Biochemist: The target is a bacterial Tsi6 domain-containing protein, possibly just one domain of it. Its sequence is: MTKDKAIDIVVYTLEKSFEILQNNSTWQPIVSVRNQLKYILEALRNENDRFKLNEINIGLYAVREFENDYNDFADRLHEVSGICRLMIKGKL

The starting binder is a nanobody, numbered sequentially along its chain: EVQLVESGGGLVQAGGSLRLFCAASGFDIEDDIMAWLRQAPGKRREWVALIDFNGLTDYADSVKDRFTISRDNAKNTVSLQMNSLKPEDTAIYFCARPGPGGGRLWGQGTQVTVSS

The two are predicted to dock like this:
């Protein structure tokens, strides 16, 4: 996976995070996911540090909150969780 | 070949304890999110416990403080310690790797039966 492809995936997932709930929800799980996606994108672009990558838990939110009603979005969160794992390992 | 195999299920009296094991082959569990799910007769499959590659854990409210997920990276296994078991915990328990696209992987499950 290239850095450019990883950026594309994170951007797409962030855009979807604003589209899946009709009322631009302030529901804690979606707000947390959006904030984490923004941080991941910044870190991937070298616009922020990488110290908080070990605190990213969007994969847990994917299973807990989104799998049943927003399955495609849950799949995108799992993809970004994998990108974070590669970043932590120094492979992105 | 990538697979997950559950073991440790059985019959136990209410209030008792049981430990489930999940052996993974074909991939390293330390790199993935791993989950336990369960399905009771006539009900939808529900998540029970999660552990991610960072070691963060989460639990369904119905099992919180009674169940503990852990992993052994050296043995490539995930386990679920189940304490204070209730008849409502009766189900087939599945080990899973939740994942993107067609990457989700399931074991065949192990039956847990809790008698009153």
């Amino acid at each position: 996976m290239t850095k450019d492809k990883a950026i594309d995936i994170v951007v797409y997932t962030l855009e979807k995070s604003f589209e899946i709930l009709q009322n631009n929800s302030t529901w804690q799980p979606i707000v947390s996911v959006r904030n984490q996606l923004k941080y991941i994108l910044e870190a991937l672009r070298n616009e922020n540090d990488r110290f908080k990558l070990n605190e990213i838990n969007i994969g847990l939110y994917a299973v807990r909150e989104f799998e049943n009603d927003y399955n495609d979005f849950a799949d995108r969160l799992h993809e970004v969780s994998g990108i974070c794992r590669l970043m932590i390992k120094g492979k992105l | 070949e990538v697979q997950l195999v559950e073991s440790g299920g059985g019959l136990v009296q209410a209030g008792g304890s049981l430990r489930l094991f999940c052996a993974a082959s074909g991939f390293d569990i330390e790199d993935d999110i791993m989950a336990w799910l369960r399905q009771a007769p006539g009900k939808r499959r529900e998540w029970v416990a999660l552990i991610d590659f960072n070691g963060l854990t989460d639990y369904a409210d119905s099992v919180k403080d009674r169940f503990t997920i852990s992993r052994d990276n050296a043995k490539n296994t995930v386990s679920l310690q189940m304490n204070s078991l209730k008849p409502e915990d009766t189900a087939i328990y599945f080990c899973a790797r939740p994942g993107p696209g067609g990457g989700r992987l399931w074991g065949q499950g192990t039956q847990v039966t809790v008698s009153s």

Where does it sit?

Structural biologist: On a mostly helical surface, with hydrophobic Leu60 and Val63 among charged residues such as Arg64, Asp75 and Arg85. All structures and outcomes here are model predictions, plausible but unconfirmed by measurement.

Biochemist: Should I worry about mutating the binder's aspartate 31 to tyrosine?

Structural biologist: Yes, binding is predicted to worsen, so the parent stays. This CDR1 aspartate forms a salt bridge with the target's Lys89. Tyrosine rests against Arg85 and Lys89 but cannot offer them a negative charge.

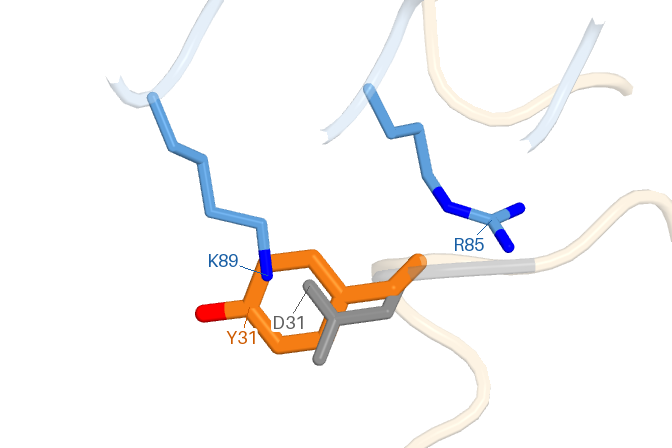
Aspartate 31 to tyrosine, with the old side chain gray, the new one orange, and the target's Arg85 and Lys89 blue. Dashes in these pictures mark polar contacts in a single prediction; a bond that most other predictions lack is treated as absent in the text.

Biochemist: How does glycine 101 to arginine alter the interaction?

Structural biologist: It is predicted to enhance it, and this design becomes the parent. The CDR3 glycine only grazes the target's Asp75. Arginine lies against Asn71, forms salt bridges with Asp72 and Asp75, and hydrogen-bonds to Asp75 through its backbone. A positive charge seems to suit this acidic patch.

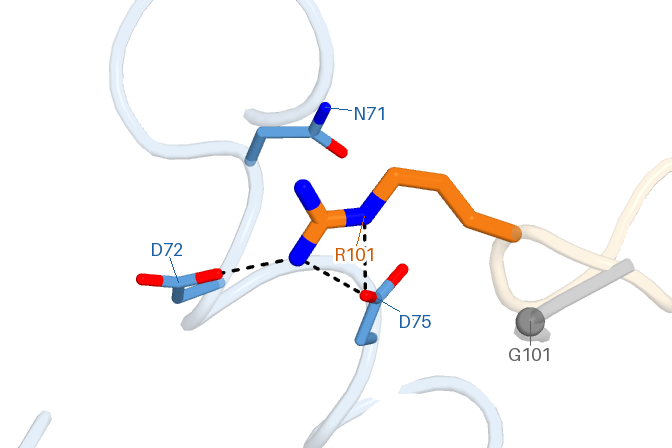
Glycine 101 to arginine near the target's Asn71, Asp72 and Asp75, with the old binder laid onto the new pose.

Biochemist: Would isoleucine 33 to leucine tighten or loosen the grip?

Structural biologist: Loosen it, the model says, so we keep isoleucine. It touches the target's Gly59 and Leu60, while leucine retains only Gly59. The binder's Arg101 also loses Asn71 and Asp72, so the altered branching may shift the fit.

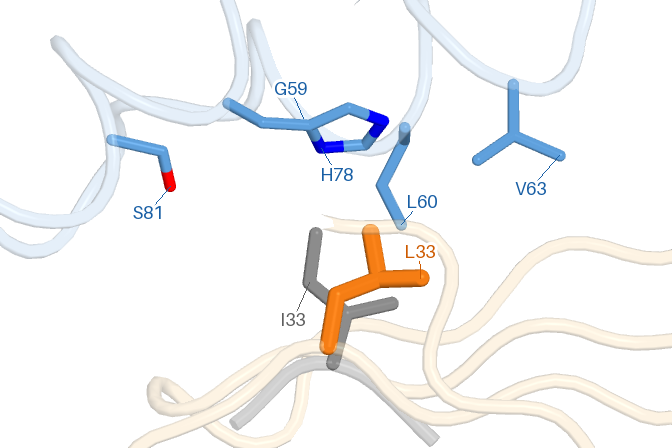
Isoleucine 33 to leucine near the target's Gly59 and Leu60.

Biochemist: Might isoleucine 33 to methionine wreck binding?

Structural biologist: No, predicted binding is about the same, and the parent stands. Methionine preserves both target contacts, Gly59 and Leu60, perhaps because its flexible chain adapts to the space.

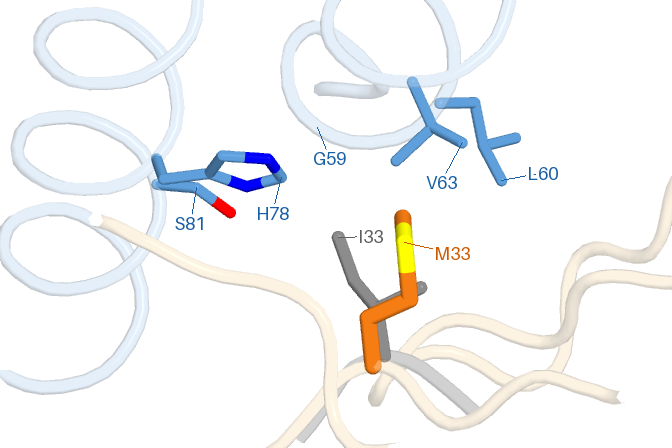
Isoleucine 33 to methionine near the target's Gly59 and Leu60.

Biochemist: What do phenylalanine 53 to valine and aspartate 58 to threonine do together?

Structural biologist: They greatly diminish the predicted interaction and are dropped. In CDR2, phenylalanine covers the target's Arg85 and Ile88, but the smaller valine reaches only Arg85. Threonine still touches Arg64, without aspartate's salt bridge. Either loss could contribute.

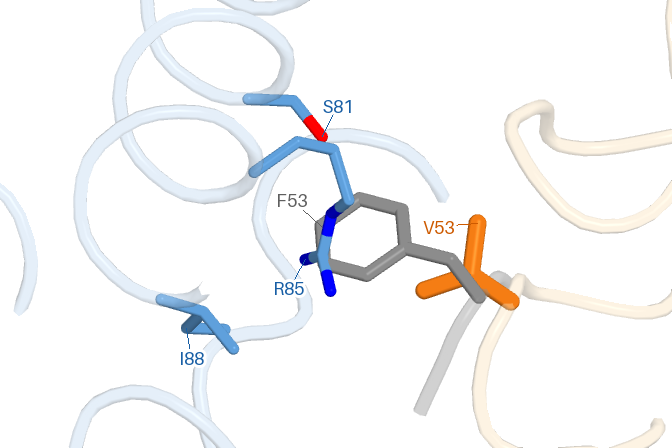
Phenylalanine 53 to valine near the target's Arg85 and Ile88.

Biochemist: Is the grip tighter or looser with aspartate 52 to phenylalanine plus asparagine 54 to isoleucine?

Structural biologist: Far looser, by prediction, so neither stays. In the parent, Asp52 touches the target's Leu60, and Asn54 hydrogen-bonds to the backbone of the target's own Asn54. Isoleucine's side chain cannot make that bond, and phenylalanine may crowd the site, but the model cannot place this binder reliably enough to tell.

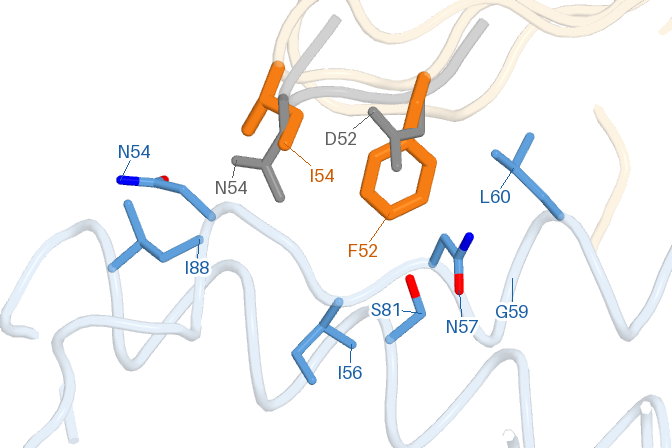
Aspartate 52 to phenylalanine and asparagine 54 to isoleucine near the target's Asn54 and Leu60.

Biochemist: Should aspartate 58 to alanine with arginine 104 to threonine concern me?

Structural biologist: Yes, binding is expected to be much worse, and the parent stays. Alanine gives up the salt bridge to the target's Arg64. In CDR3, Arg104 pairs with the target's Glu67 and Asp75 and hydrogen-bonds to Asn71, whereas threonine makes no lasting contact. This design alone cannot separate those losses.

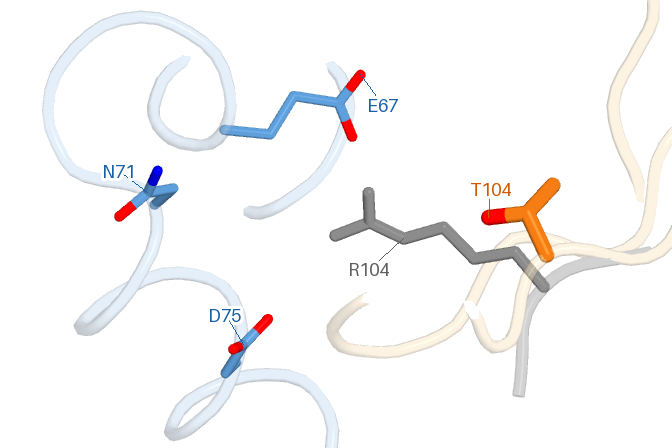
Arginine 104 to threonine near the target's Glu67, Asn71 and Asp75.

Biochemist: What is the effect of leucine 50 to aspartate?

Structural biologist: The predicted interaction is sharply diminished, so leucine remains. It sits against the target's Leu60 and Val63, and with aspartate no dependable pose emerges. Burying a charge against those hydrophobic side chains is probably costly.

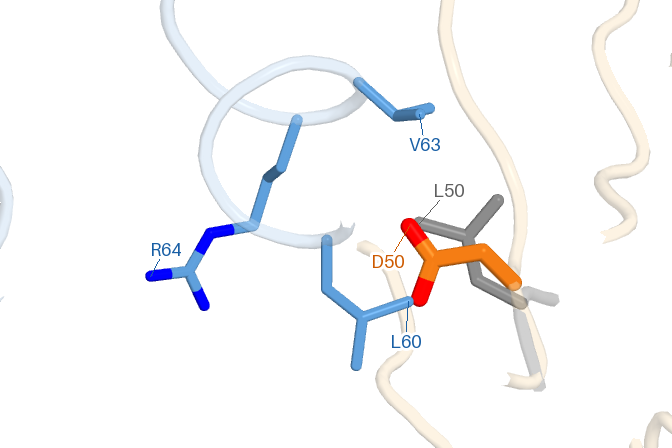
Leucine 50 to aspartate near the target's Leu60, Val63 and Arg64.

Biochemist: Would leucine 56 to asparagine strengthen or weaken the hold?

Structural biologist: It should strengthen it, giving a new parent. Leucine leans on the target's Glu55, while asparagine touches Asn57 and hydrogen-bonds to the backbone of the target's Ile56. The binder's Asn54 gains a bond to that backbone too, suggesting that small amides suit this stretch.

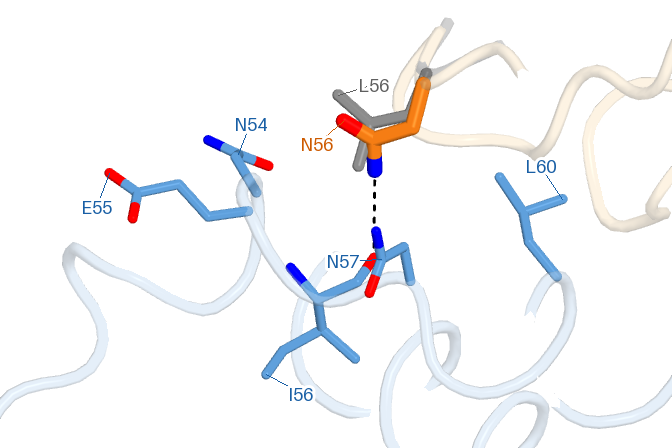
Leucine 56 to asparagine near the target's Glu55, Ile56 and Asn57.

Biochemist: Could aspartate 58 to alanine with glycine 103 to asparagine spoil binding?

Structural biologist: No, the model expects an improvement, and both are carried forward. The contacts don't explain it: alanine loses the salt bridge to the target's Arg64, and neither residue at 103 engages the target steadily. That bridge appears dispensable here, hinting that losing Arg104 is the larger problem in the earlier pair.

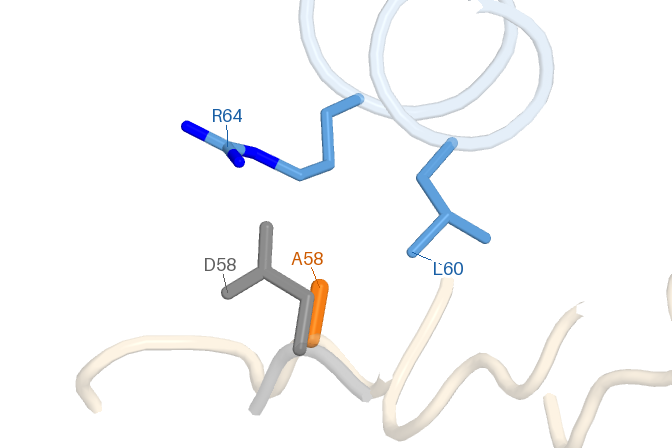
Aspartate 58 to alanine near the target's Leu60 and Arg64.

Biochemist: How does phenylalanine 53 to isoleucine change the interaction?

Structural biologist: It weakens it greatly in the model, so the parent stands. The ring spans the target's Ser81, Arg85 and Ile88, while isoleucine keeps only Arg85. Hydrophobicity alone seems insufficient.

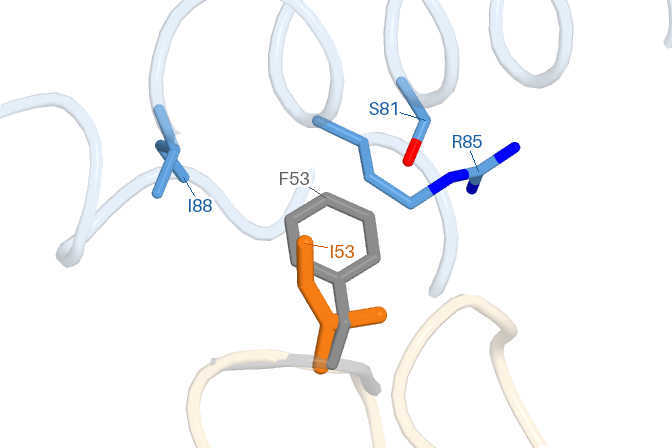
Phenylalanine 53 to isoleucine near the target's Ser81, Arg85 and Ile88.

Biochemist: Does phenylalanine 53 to tryptophan tighten or loosen the grip?

Structural biologist: The prediction is looser, so phenylalanine stays. Tryptophan keeps the target's Arg85 and Ile88 but trades Ser81 for Cys84. The binder's Asn54 loses its bond to the target's Ile56 backbone, perhaps nudged by the larger ring.

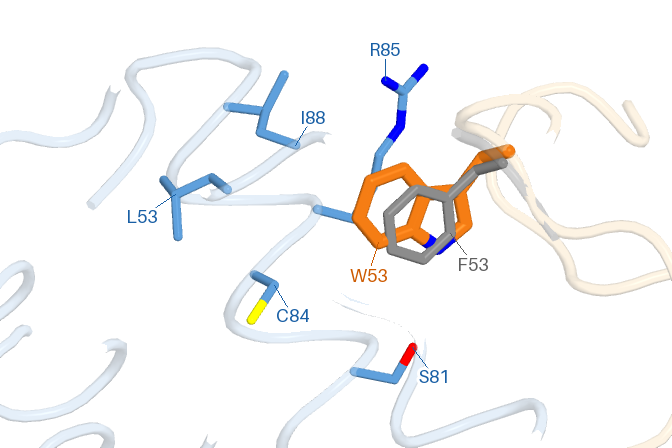
Phenylalanine 53 to tryptophan near the target's Ser81, Cys84, Arg85 and Ile88.

Biochemist: Is threonine 57 to glutamate anything to worry about?

Structural biologist: No, it seems to leave predicted binding alone, and the parent is unchanged. Both residues merely brush the target's Leu60, so the added charge probably has little to act on.

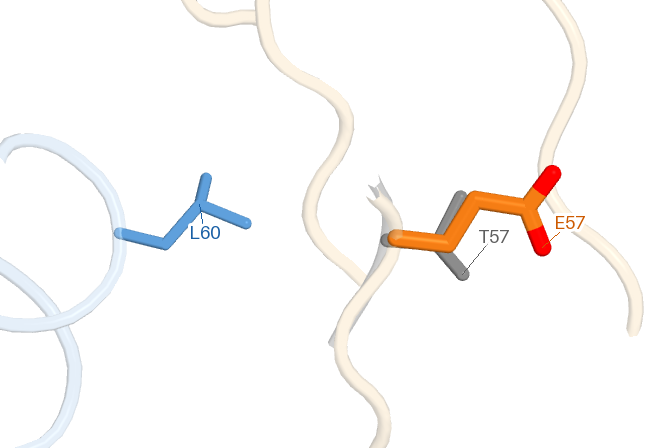
Threonine 57 to glutamate near the target's Leu60.

Biochemist: What happens with threonine 57 to isoleucine and proline 98 to methionine?

Structural biologist: The predicted interaction is enhanced, making this the parent. Isoleucine still only skims the target's Leu60, and methionine, like proline, touches Val63. Elsewhere, the binder's Trp47 gains contact with Val63, Phe53 reaches Cys84 and Arg101 hydrogen-bonds to Asn71, though Arg104 loses its bridge to Asp75. The interface may settle more snugly, but neither mutation can be credited alone.

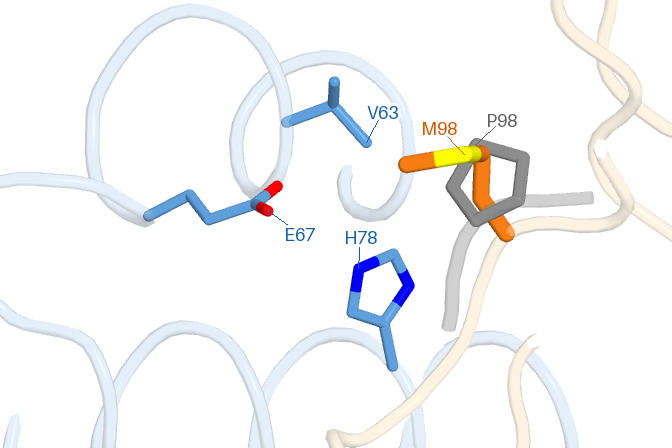
Proline 98 to methionine near the target's Val63, Glu67 and His78.

Biochemist: Would isoleucine 33 to valine with asparagine 56 to arginine firm up or relax the grip?

Structural biologist: Relax it, according to the model, so both are dropped. Valine keeps the contact with the target's Gly59. Arginine adds contact with Glu55, but its backbone partner on the target is Asn54 instead of Ile56. The binder also loses some packing against Lys89 and Arg64, and either mutation could be responsible.

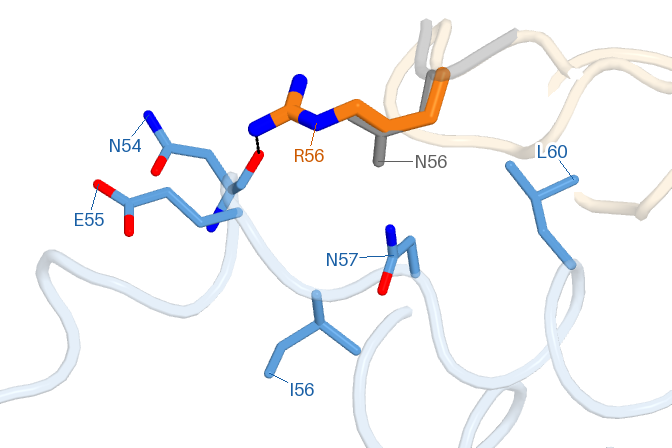
Asparagine 56 to arginine near the target's Asn54, Glu55, Ile56 and Asn57.

Biochemist: Should I be uneasy about phenylalanine 53 to tyrosine with proline 100 to histidine?

Structural biologist: Yes, predicted binding is far worse, and the parent stays. Tyrosine gains a hydrogen bond to the target's Ser81 backbone but loses Cys84 and Ile88. Proline rests on the target's Asp75 and His78, while histidine finds no stable contact, and neighboring Arg101 lets go of Asn71. Both mutations may play a part.

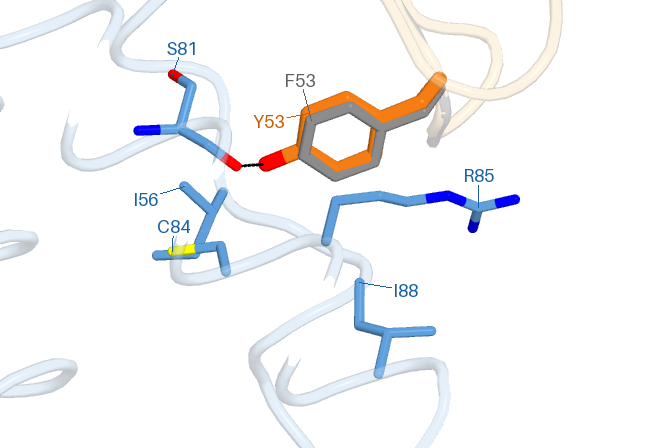
Phenylalanine 53 to tyrosine near the target's Ser81, Cys84, Arg85 and Ile88.

Biochemist: How does aspartate 31 to glutamate affect the interaction?

Structural biologist: It is predicted to diminish it, so aspartate remains. In this parent, aspartate forms salt bridges with the target's Arg85 and Lys89. Glutamate keeps only the Lys89 bridge, despite a backbone hydrogen bond to Arg85. Length apparently matters alongside charge.

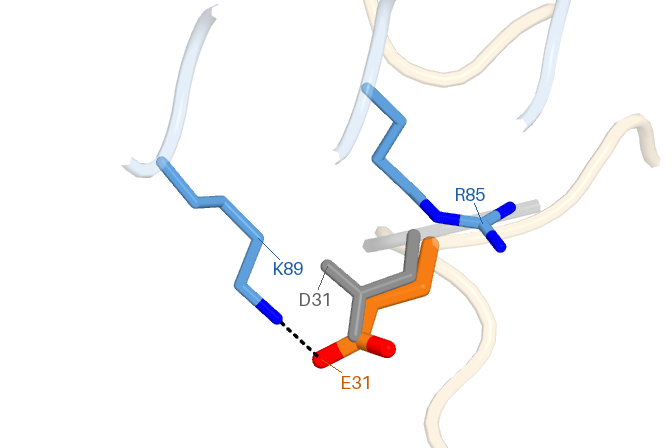
Aspartate 31 to glutamate near the target's Arg85 and Lys89.

Biochemist: Which design is best overall?

Structural biologist: The one carrying Asn56, Ile57, Ala58, Met98, Arg101 and Asn103. It is predicted to bind far better than the start, with a confidently modelled interface. Its sequence is: EVQLVESGGGLVQAGGSLRLFCAASGFDIEDDIMAWLRQAPGKRREWVALIDFNGNIAYADSVKDRFTISRDNAKNTVSLQMNSLKPEDTAIYFCARMGPRGNRLWGQGTQVTVSS

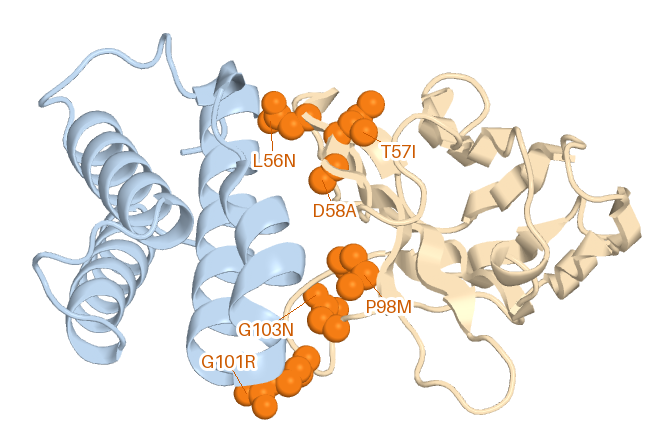
The final complex, with the target pale blue, the binder pale orange and the side chains that differ from the start as orange spheres.

Biochemist: So what does this target want from a binder?

Structural biologist: The predictions favor a hydrophobic center, with the binder's Trp47, Leu50 and Met98 around the target's Val63, and isoleucine or methionine at 33 against Gly59. Phenylalanine at 53 best fits the Ser81 to Ile88 surface, and asparagines at 54 and 56 hydrogen-bond to the target's backbone. At the edges they favor complementary charges: Asp31 for Arg85 and Lys89, Arg101 for Asp72 and Asp75, and Arg104 for Glu67. Position 57 looks tolerant, and 58 can do without an acid.

They argue against a charge at 50, leucine at 33, a longer or neutral residue at 31, and a smaller side chain or bigger ring at 53. Replacing Asp52, Asn54, Pro100 or Arg104 also looks risky, though that evidence comes only from paired mutations.